# Nanobody mutations against a Roseibacillus acylphosphatase

The target was an acylphosphatase from Roseibacillus, a member of a family of small enzymes that hydrolyse acyl phosphates.

Target sequence: MIARQTIFEGRVQGVGFRYSCKELAKGYDLTGSVENLPDGTVRLILQGEAHEIDEYLQDLSEESALAHHIKGSLTTPVEVDENRIGFLILK

The site ran from the target's helical Ser61 and Glu62, through a loop containing Ser64, to helical Ala67 and His68. It continued past Ile70 along the strand from Lys71 to Thr76, and included Glu9 on another strand.

Starting nanobody: QVQLQESGGGLVQAGGSLRLSCAASGNISSIRSTGWYRQAPGKERELVASIGRSGSTYYADSVKGRFTISRDNAKNTVYLQMNSLKPEDTAVYYCAAVVLTGSNPSTGLRRFTEYWGQGTQVTVSS

Structure prediction before any mutation:
Amino acid sequence: MIARQTIFEGRVQGVGFRYSCKELAKGYDLTGSVENLPDGTVRLILQGEAHEIDEYLQDLSEESALAHHIKGSLTTPVEVDENRIGFLILK
Amino acid sequence: QVQLQESGGGLVQAGGSLRLSCAASGNISSIRSTGWYRQAPGKERELVASIGRSGSTYYADSVKGRFTISRDNAKNTVYLQMNSLKPEDTAVYYCAAVVLTGSNPSTGLRRFTEYWGQGTQVTVSS
Repeated sequence: MIARQTIFEGRVQGVGFRYSCKELAKGYDLTGSVENLPDGTVRLILQGEAHEIDEYLQDLSEESALAHHIKGSLTTPVEVDENRIGFLILK
Repeated sequence: QVQLQESGGGLVQAGGSLRLSCAASGNISSIRSTGWYRQAPGKERELVASIGRSGSTYYADSVKGRFTISRDNAKNTVYLQMNSLKPEDTAVYYCAAVVLTGSNPSTGLRRFTEYWGQGTQVTVSS
């Protein structure tokens, strides 16, 4: 079990991005969260097995509803939160 | 590194149909999603439909139920079937493809670029 943060850059706020992230997460054995940041980016936290996280991020970049909004992303490791339950949209 | 050529635009009466084609060449294996944008005079360019490598589709609310996007992988061509056309669908239609252009596994950075066709005019008369 690991945790990773991905910061998405582009026209990623106000386009249903966070909702699409949550819908996609239903197909994976992952916990995490997604939130809009004040700088216009989106923070995604995914926690679970490394191959599940990698597959999620590949599928997200190929989702037609989102792909045209993403100009870049940065994925970095973060600490596992053992108390994390489900996948949450944060504000 | 990716070239897109649109075709199929023209003049059509309201209620009519057109089929747009977007033929891709070059590094087509790198395309993540292909979409159709439109831009009417004095308006911002808007995404109307797209199809991802996974086969997922997106439609803007203004075109749902009337437009259908599809892909022919053998011809590297994406189609937009436009039915029940209205005068407000009048615009230049552009094909755009999203390509992963940079990836640095040691830093985790990924960059995406949209490549664009030259556009095709669609005019719907009343």

Residues are numbered sequentially along each chain, without an antibody numbering scheme. All structures and binding effects here were predicted by computation, and none was measured. Each trial mutated the best design so far, called the parent, and was compared with it.

## CDR1 and CDR2 around Glu62 and His68

Trial 1 made Arg32Lys in CDR1, and predicted affinity increased. The arginine had only packed against target Glu62, whereas the lysine both packed and formed a salt bridge. Both side chains are positive, so the benefit probably came from where the shorter lysine could place its charge. This variant became the parent.

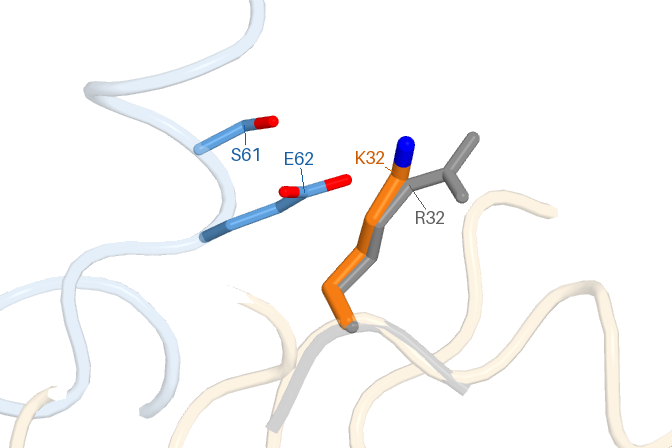
Arg32Lys beside target Ser61 and Glu62, with the old side chain in gray, the new one in orange and target residues in blue. The close-ups each come from a single predicted structure, whose polar contacts are dashed; the description keeps to bonds found in a majority of the models.

Trial 2 tried Thr34Lys, also in CDR1, and predicted affinity decreased. The threonine had only grazed target His68, while Lys34 hydrogen-bonded to it through its backbone. Binder Ser33 and Tyr37 gained bonds to His68 too, and Ser50 switched from target Ser64 to Ala65. However, binder Ser56 lost a bond to Ser64, and Arg53 stopped packing on Glu62. The gains apparently did not pay for disturbing CDR2, and the parent stayed.

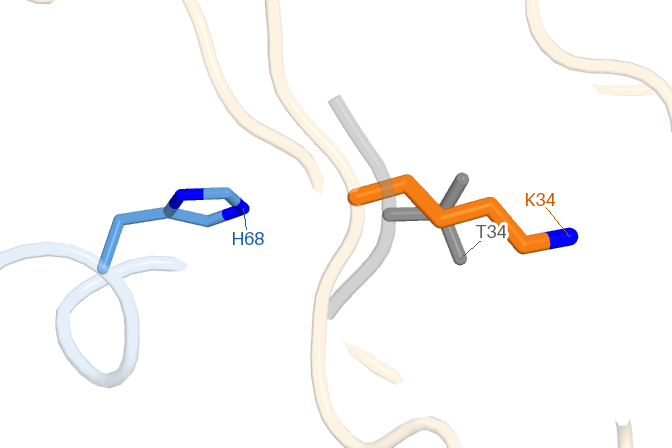
Thr34Lys beside target His68.

In trial 3, Thr34Asn was combined with Ser54Val in CDR2, and predicted affinity decreased sharply. No reliable complex could be modelled. In this parent, Ser54 had packed on target Glu62 and hydrogen-bonded to its backbone. Valine has no hydroxyl for such a bond, but the loss could not be assigned to either mutation alone.

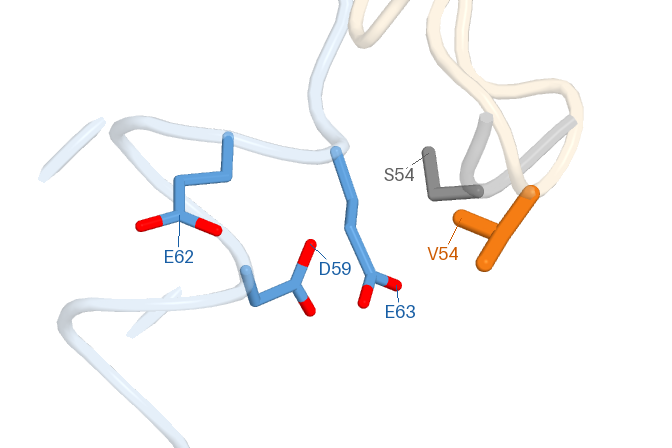
Ser54Val with target Asp59, Glu62 and Glu63.

## Ser73, His68 and the Ser64 loop

With Arg110Gln in CDR3, trial 4 increased predicted affinity. Arg110 had paired with target Ser73 through the backbone only. Glutamine preserved that pairing and added another hydrogen bond to Ser73, suggesting that a neutral amide suited the small hydroxyl partner better than a long, charged side chain. Gln110 was carried forward.

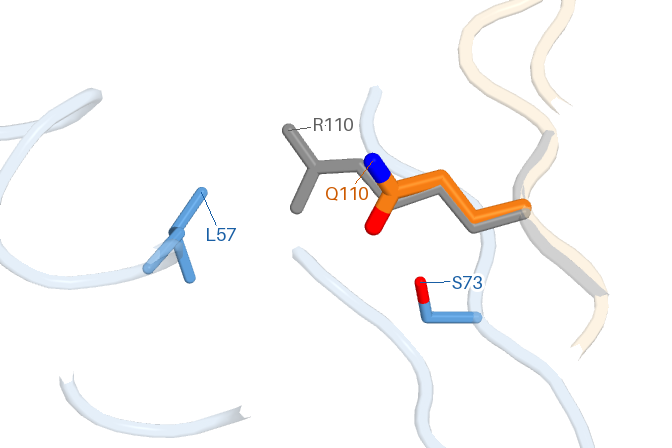
Arg110Gln with target Leu57 and Ser73.

Trial 5 introduced Ser33Tyr in CDR1, and the decrease in predicted affinity was large. The serine had both packed on and hydrogen-bonded to target His68, but the variant had no dependable pose. Tyrosine also carries a hydroxyl, though at the far end of a ring that probably did not fit here.

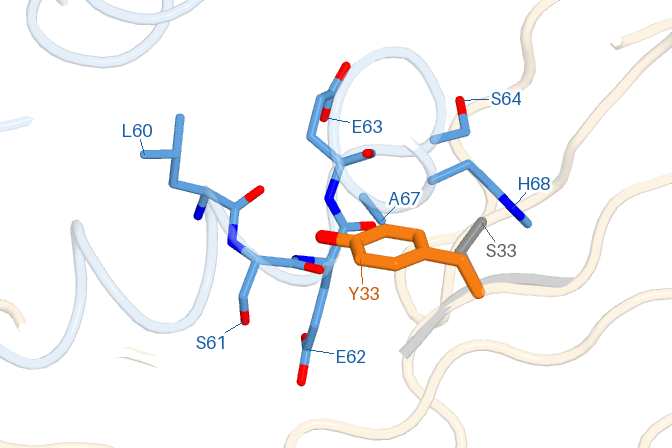
Ser33Tyr laid onto the parent's pose, with target residues including Glu62, Ser64, Ala67 and His68.

Trial 6 paired Ser54Gly with Thr57Gln, both in CDR2, and predicted affinity increased. By this stage Ser54 only brushed target Glu62 and Glu63, and glycine likewise only brushed Glu62. Gln57 made the same backbone hydrogen bond to target Ser64 as threonine had. These contacts did not explain the gain, and neither mutation was tested alone. Both joined the parent.

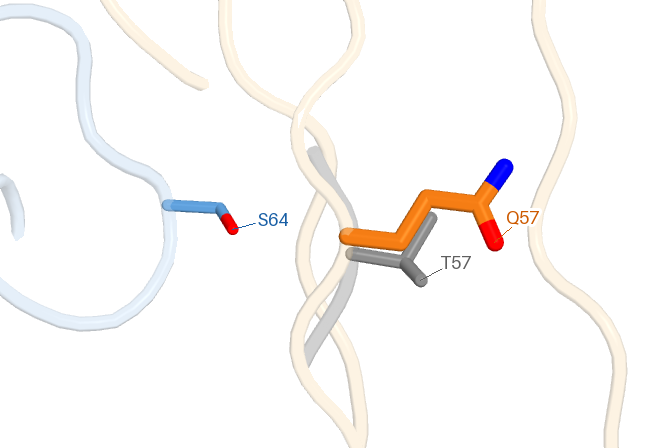
Thr57Gln beside target Ser64.

## The target strand and the helical contacts

Trial 7 combined Thr34Leu with Gly108Asn in CDR3, and predicted affinity decreased steeply. Leu34, like threonine, hardly reached target His68, and Asn108 kept glycine's backbone pairing with target Thr75. Nearby, however, binder Arg111 lost its salt bridge to target Glu9. A side chain at 108 may have shifted CDR3, although Leu34 could also have contributed.

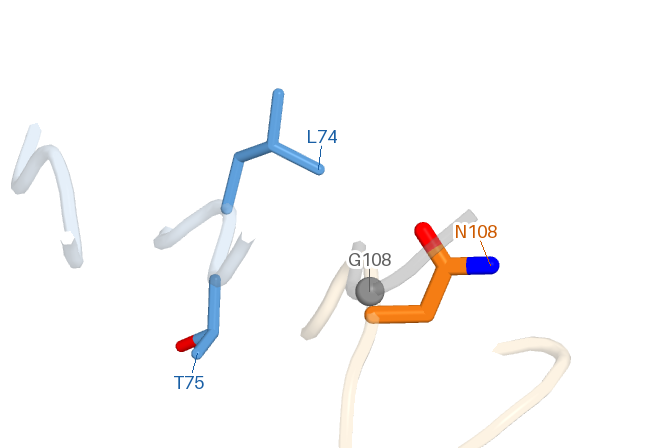
Gly108Asn with target Leu74 and Thr75.

Two CDR3 mutations, Val98His and Gly108Met, made up trial 8 and gave a large decrease in predicted affinity. His98 retained valine's packing on target Ala67 and His68 and added hydrogen bonds to the backbones of Ala67 and Ile70. Met108 kept the backbone pairing with target Thr75 and also packed on it. Yet binder Ser33 lost both its packing and its bond to His68, and binder Glu114 lost its bond there too. The new contacts seemed a poor exchange for the established network around that histidine.

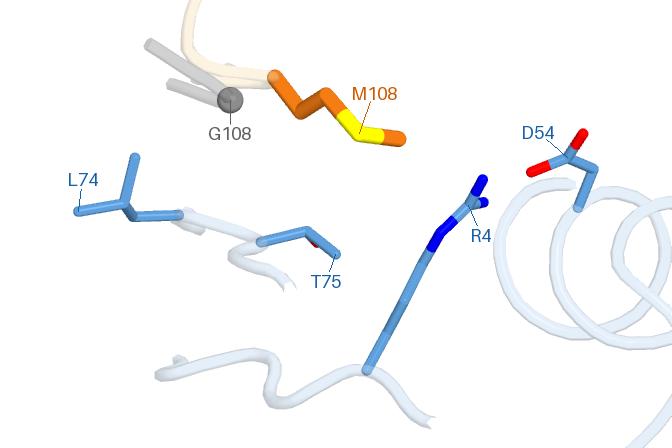
Gly108Met with target Arg4, Asp54, Leu74 and Thr75.

Trial 9 restored the starting residue with Lys32Arg, and predicted affinity decreased. Packing on target Glu62 survived, but the salt bridge disappeared. This mirrored trial 1 in a different background and supported the inference that lysine had the better geometry for this carboxylate. Lys32 was retained.

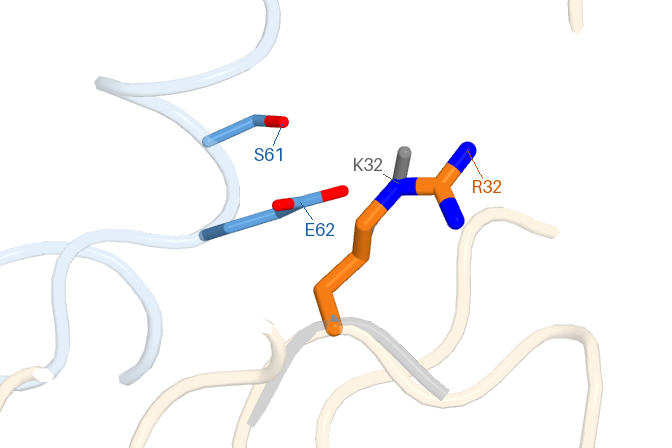
Lys32Arg with target Ser61 and Glu62.

After Gln110Leu in trial 10, predicted affinity decreased greatly. The glutamine had held target Ser73 through both backbone and side chain, whereas the leucine variant could not be placed with confidence. Leucine cannot replace the amide's bond. Arginine had lacked that bond too and still gave a pose, so leucine's branched, nonpolar character may have been a further problem.

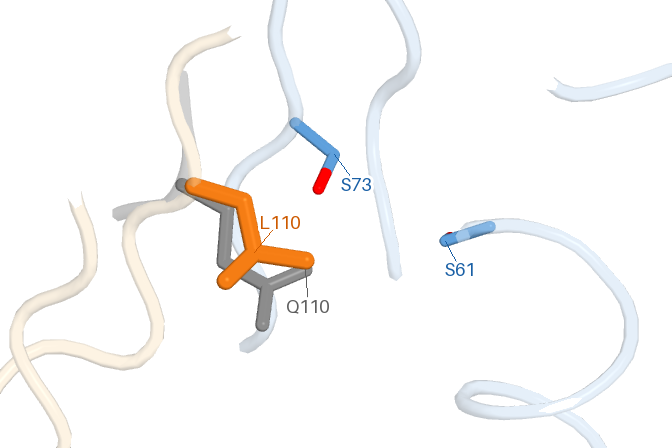
Gln110Leu with target Ser61 and Ser73.

## Around the Ser64 loop

Trial 11 placed Ser56Arg in CDR2, and predicted affinity decreased sharply. The serine had bonded to both the backbone and the side chain of target Ser64. Arginine instead formed a salt bridge with target Asp59, and packed on and bonded to Glu63. Binder Tyr37 gained bonds to target Arg11 and His68, and Leu47 gained packing on Ala65. Meanwhile, binder Ser50 and Gln57 let go of Ser64, and Arg53 came off Glu62. Even a new salt bridge apparently could not replace the close fit around Ser64.

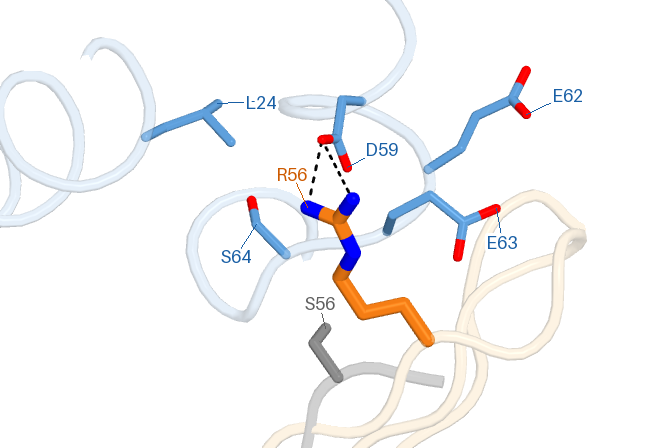
Ser56Arg with target residues including Asp59, Glu62, Glu63 and Ser64.

In trial 12, Ser33Tyr came together with Ser50Glu in CDR2, for a large decrease in predicted affinity. The two serines had bonded to target His68 and the Ser64 backbone, respectively, and no trustworthy pose emerged without them. Tyr33 alone had already produced this result, so the trial said little about glutamate at 50.

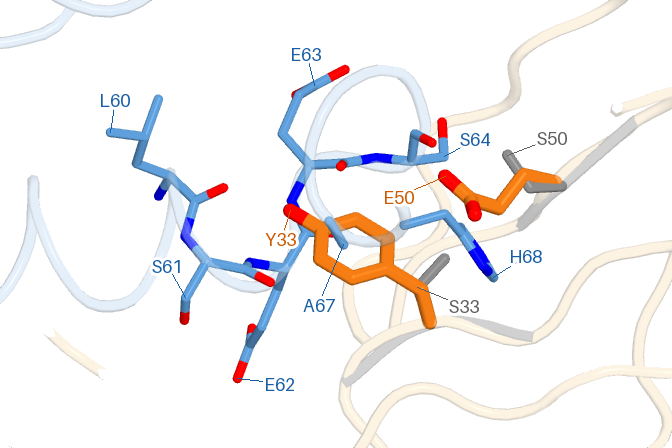
Ser33Tyr and Ser50Glu laid onto the parent's pose, with target residues including Glu62, Ser64 and His68.

Gly35Tyr in CDR1 was trial 13, and predicted affinity decreased by a wide margin. Glycine had scarcely contacted target His68. The tyrosine packed on and hydrogen-bonded to both Ser64 and His68, and binder Ser50 gained a bond to Ser64. But binder Ser33 lost its hold on His68, as did framework Leu47. The ring probably made its contacts by displacing the histidine's existing partners.

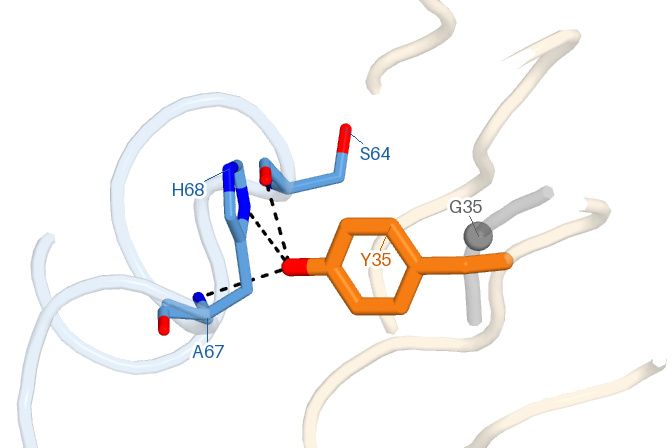
Gly35Tyr with target Ser64, Ala67 and His68.

Trial 14 made Gly52Ile in CDR2, and predicted affinity decreased heavily. The glycine had been in only marginal contact with target Glu62 and Ser64, yet the variant's position on the target was left uncertain. A branched side chain may have crowded the target loop or altered the shape of CDR2. A residue with few contacts was not necessarily free to change.

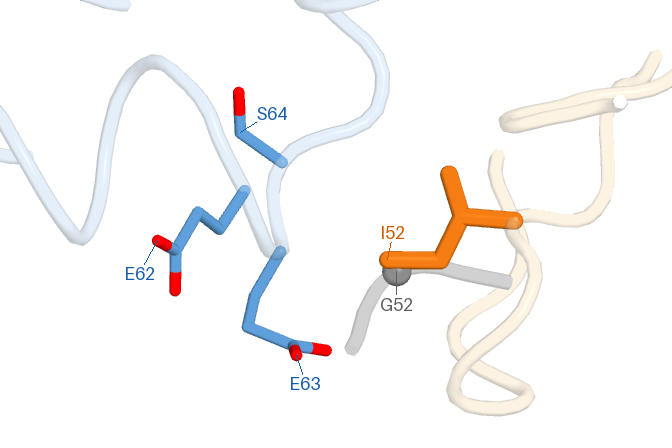
Gly52Ile with target Glu62, Glu63 and Ser64.

For trial 15, Gln57Pro was paired with Gln110Thr, and the decrease in predicted affinity was large. Proline, which has no backbone NH to donate, lost the bond that Gln57 had made to target Ser64. Binder Ser56 and Tyr58 also lost bonds to that serine. Thr110 kept the backbone pairing with target Ser73 but not glutamine's extra bond. Binder Tyr37 gained packing on His68, but with two regions losing bonds, either mutation or both could have caused the decline.

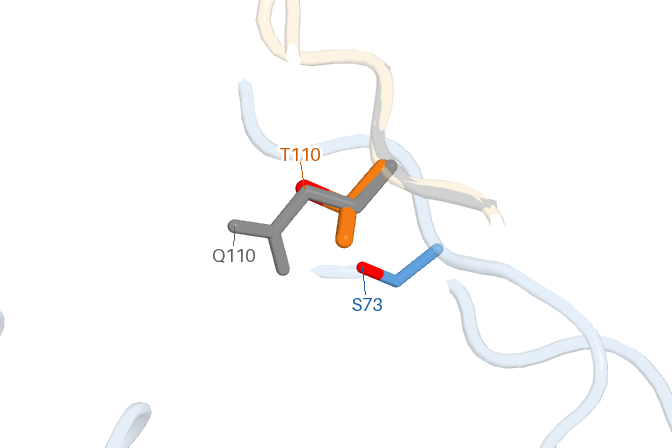
Gln110Thr beside target Ser73.

## Glu62, Thr75 and His68

Trial 16 combined Lys32Glu and Thr34Leu in CDR1, and predicted affinity decreased sharply. The nanobody took a different pose, in which neither residue had a stable target contact. Lysine's packing and salt bridge with target Glu62 were gone, as was threonine's faint contact with His68. Repulsion between the two glutamates was a plausible cause, although the charge reversal was never separated from Leu34.

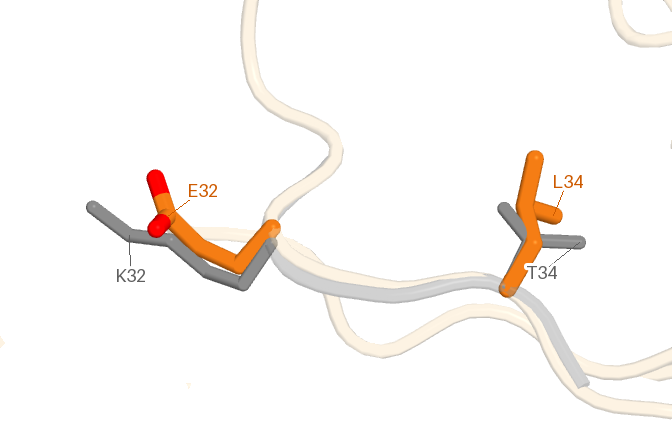
Lys32Glu and Thr34Leu, with the old binder laid onto the new pose and no target residue near enough to draw.

Trial 17 tested Gly108Asp alone, and predicted affinity decreased greatly. The backbone pairing with target Thr75 persisted. Binder Ser56, Leu100 and Pro105 even gained contacts with target Glu62, Ser61 and Thr75, respectively. As in the Asn108 variant, though, binder Arg111 lost its salt bridge to target Glu9, which suggested that these side chains disturbed the arrangement of CDR3.

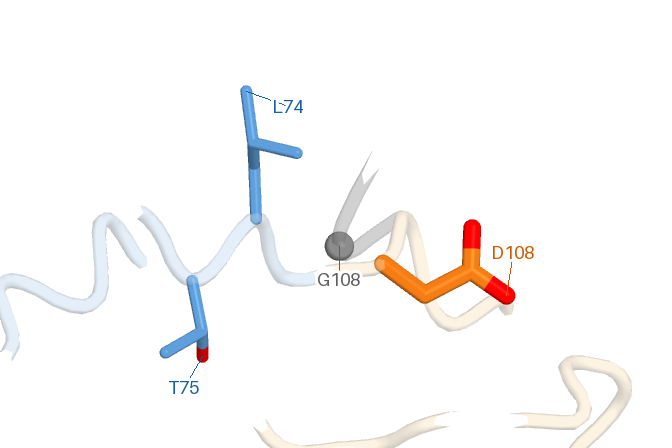
Gly108Asp with target Leu74 and Thr75.

The opposite charge, Gly108Lys in trial 18, also brought a large decrease in predicted affinity. Where glycine had paired with target Thr75, the lysine variant gave no reliable structure to inspect. Acidic, basic, amide and nonpolar replacements had now all fared badly, the latter two alongside other mutations. The likeliest common factor was the loss of glycine's small size or backbone freedom.

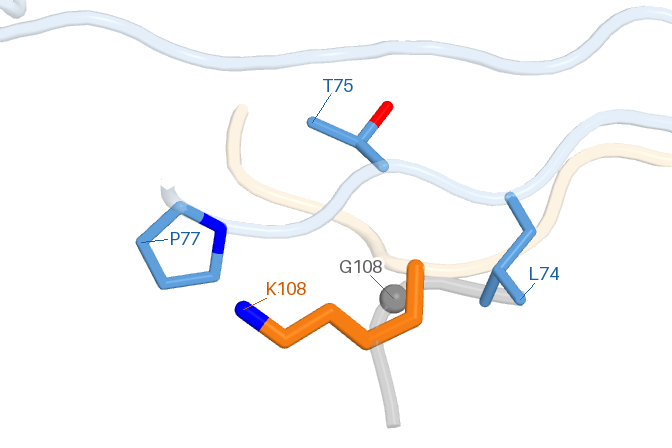
Gly108Lys with target Leu74, Thr75 and Pro77.

Trial 19 joined Ser33Val with Tyr58Arg in CDR2, and predicted affinity decreased steeply. The complex could not be modelled with confidence. Valine lacked the hydroxyl that Ser33 had offered target His68, while arginine replaced a ring that had packed on target Ser64 and Ala65. Either could have been responsible, and the parent stayed.

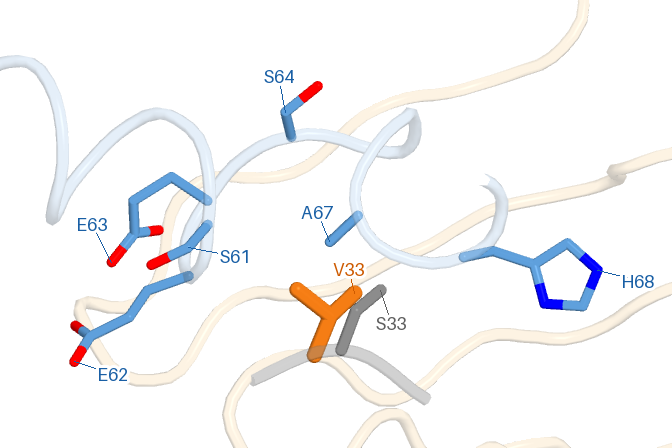
Ser33Val with target residues including Glu62, Ser64, Ala67 and His68.

## The interface as a whole

The best design was the one from trial 6, carrying Arg32Lys, Ser54Gly, Thr57Gln and Arg110Gln. Its predicted affinity was far higher than that of the starting nanobody, and its interface was modelled with confidence.

Final nanobody: QVQLQESGGGLVQAGGSLRLSCAASGNISSIKSTGWYRQAPGKERELVASIGRGGSQYYADSVKGRFTISRDNAKNTVYLQMNSLKPEDTAVYYCAAVVLTGSNPSTGLQRFTEYWGQGTQVTVSS

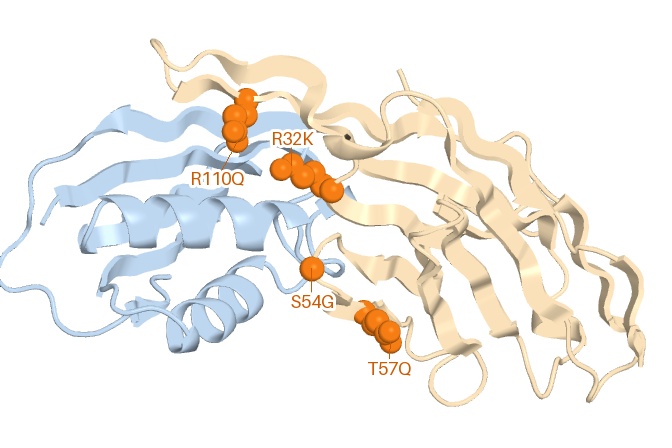
The final complex, with the target in pale blue, the binder in pale orange and side chains that differ from the start as orange spheres.

At target Glu62, the predictions favored lysine at binder position 32 for a salt bridge, with Arg53 packing alongside. At target Ser64, they favored small hydroxyl-bearing residues at 50 and 56, backbone bonds from 57 and 58, and packing from Tyr58. Gly54 and Gln57 were favored as a pair. Target His68 was best served by the small, polar Ser33 and by Glu114, with Leu47 and Val98 supplying nonpolar packing.

Along the target strand, the favored CDR3 paired its backbone at 108, 110 and 112 with Thr75, Ser73 and Lys71. Glycine was preferred at 108 and glutamine's amide at 110. Binder Leu109 packed on target Leu74, Phe112 packed on Ser61, Ile70 and Lys71, and Arg111 bridged to Glu9, though these three binder positions were never varied.

The predictions argued against bulky residues at 33, 35, 52 and 56, against replacing Gly108, and against leucine at 110. They also counted against changing Thr34 and, on evidence from paired mutations only, against an acid at 32 or proline at 57. Above all, they favored adding a polar bond within the existing fit over gaining contacts at the expense of those already holding target Ser64, His68 or Glu9.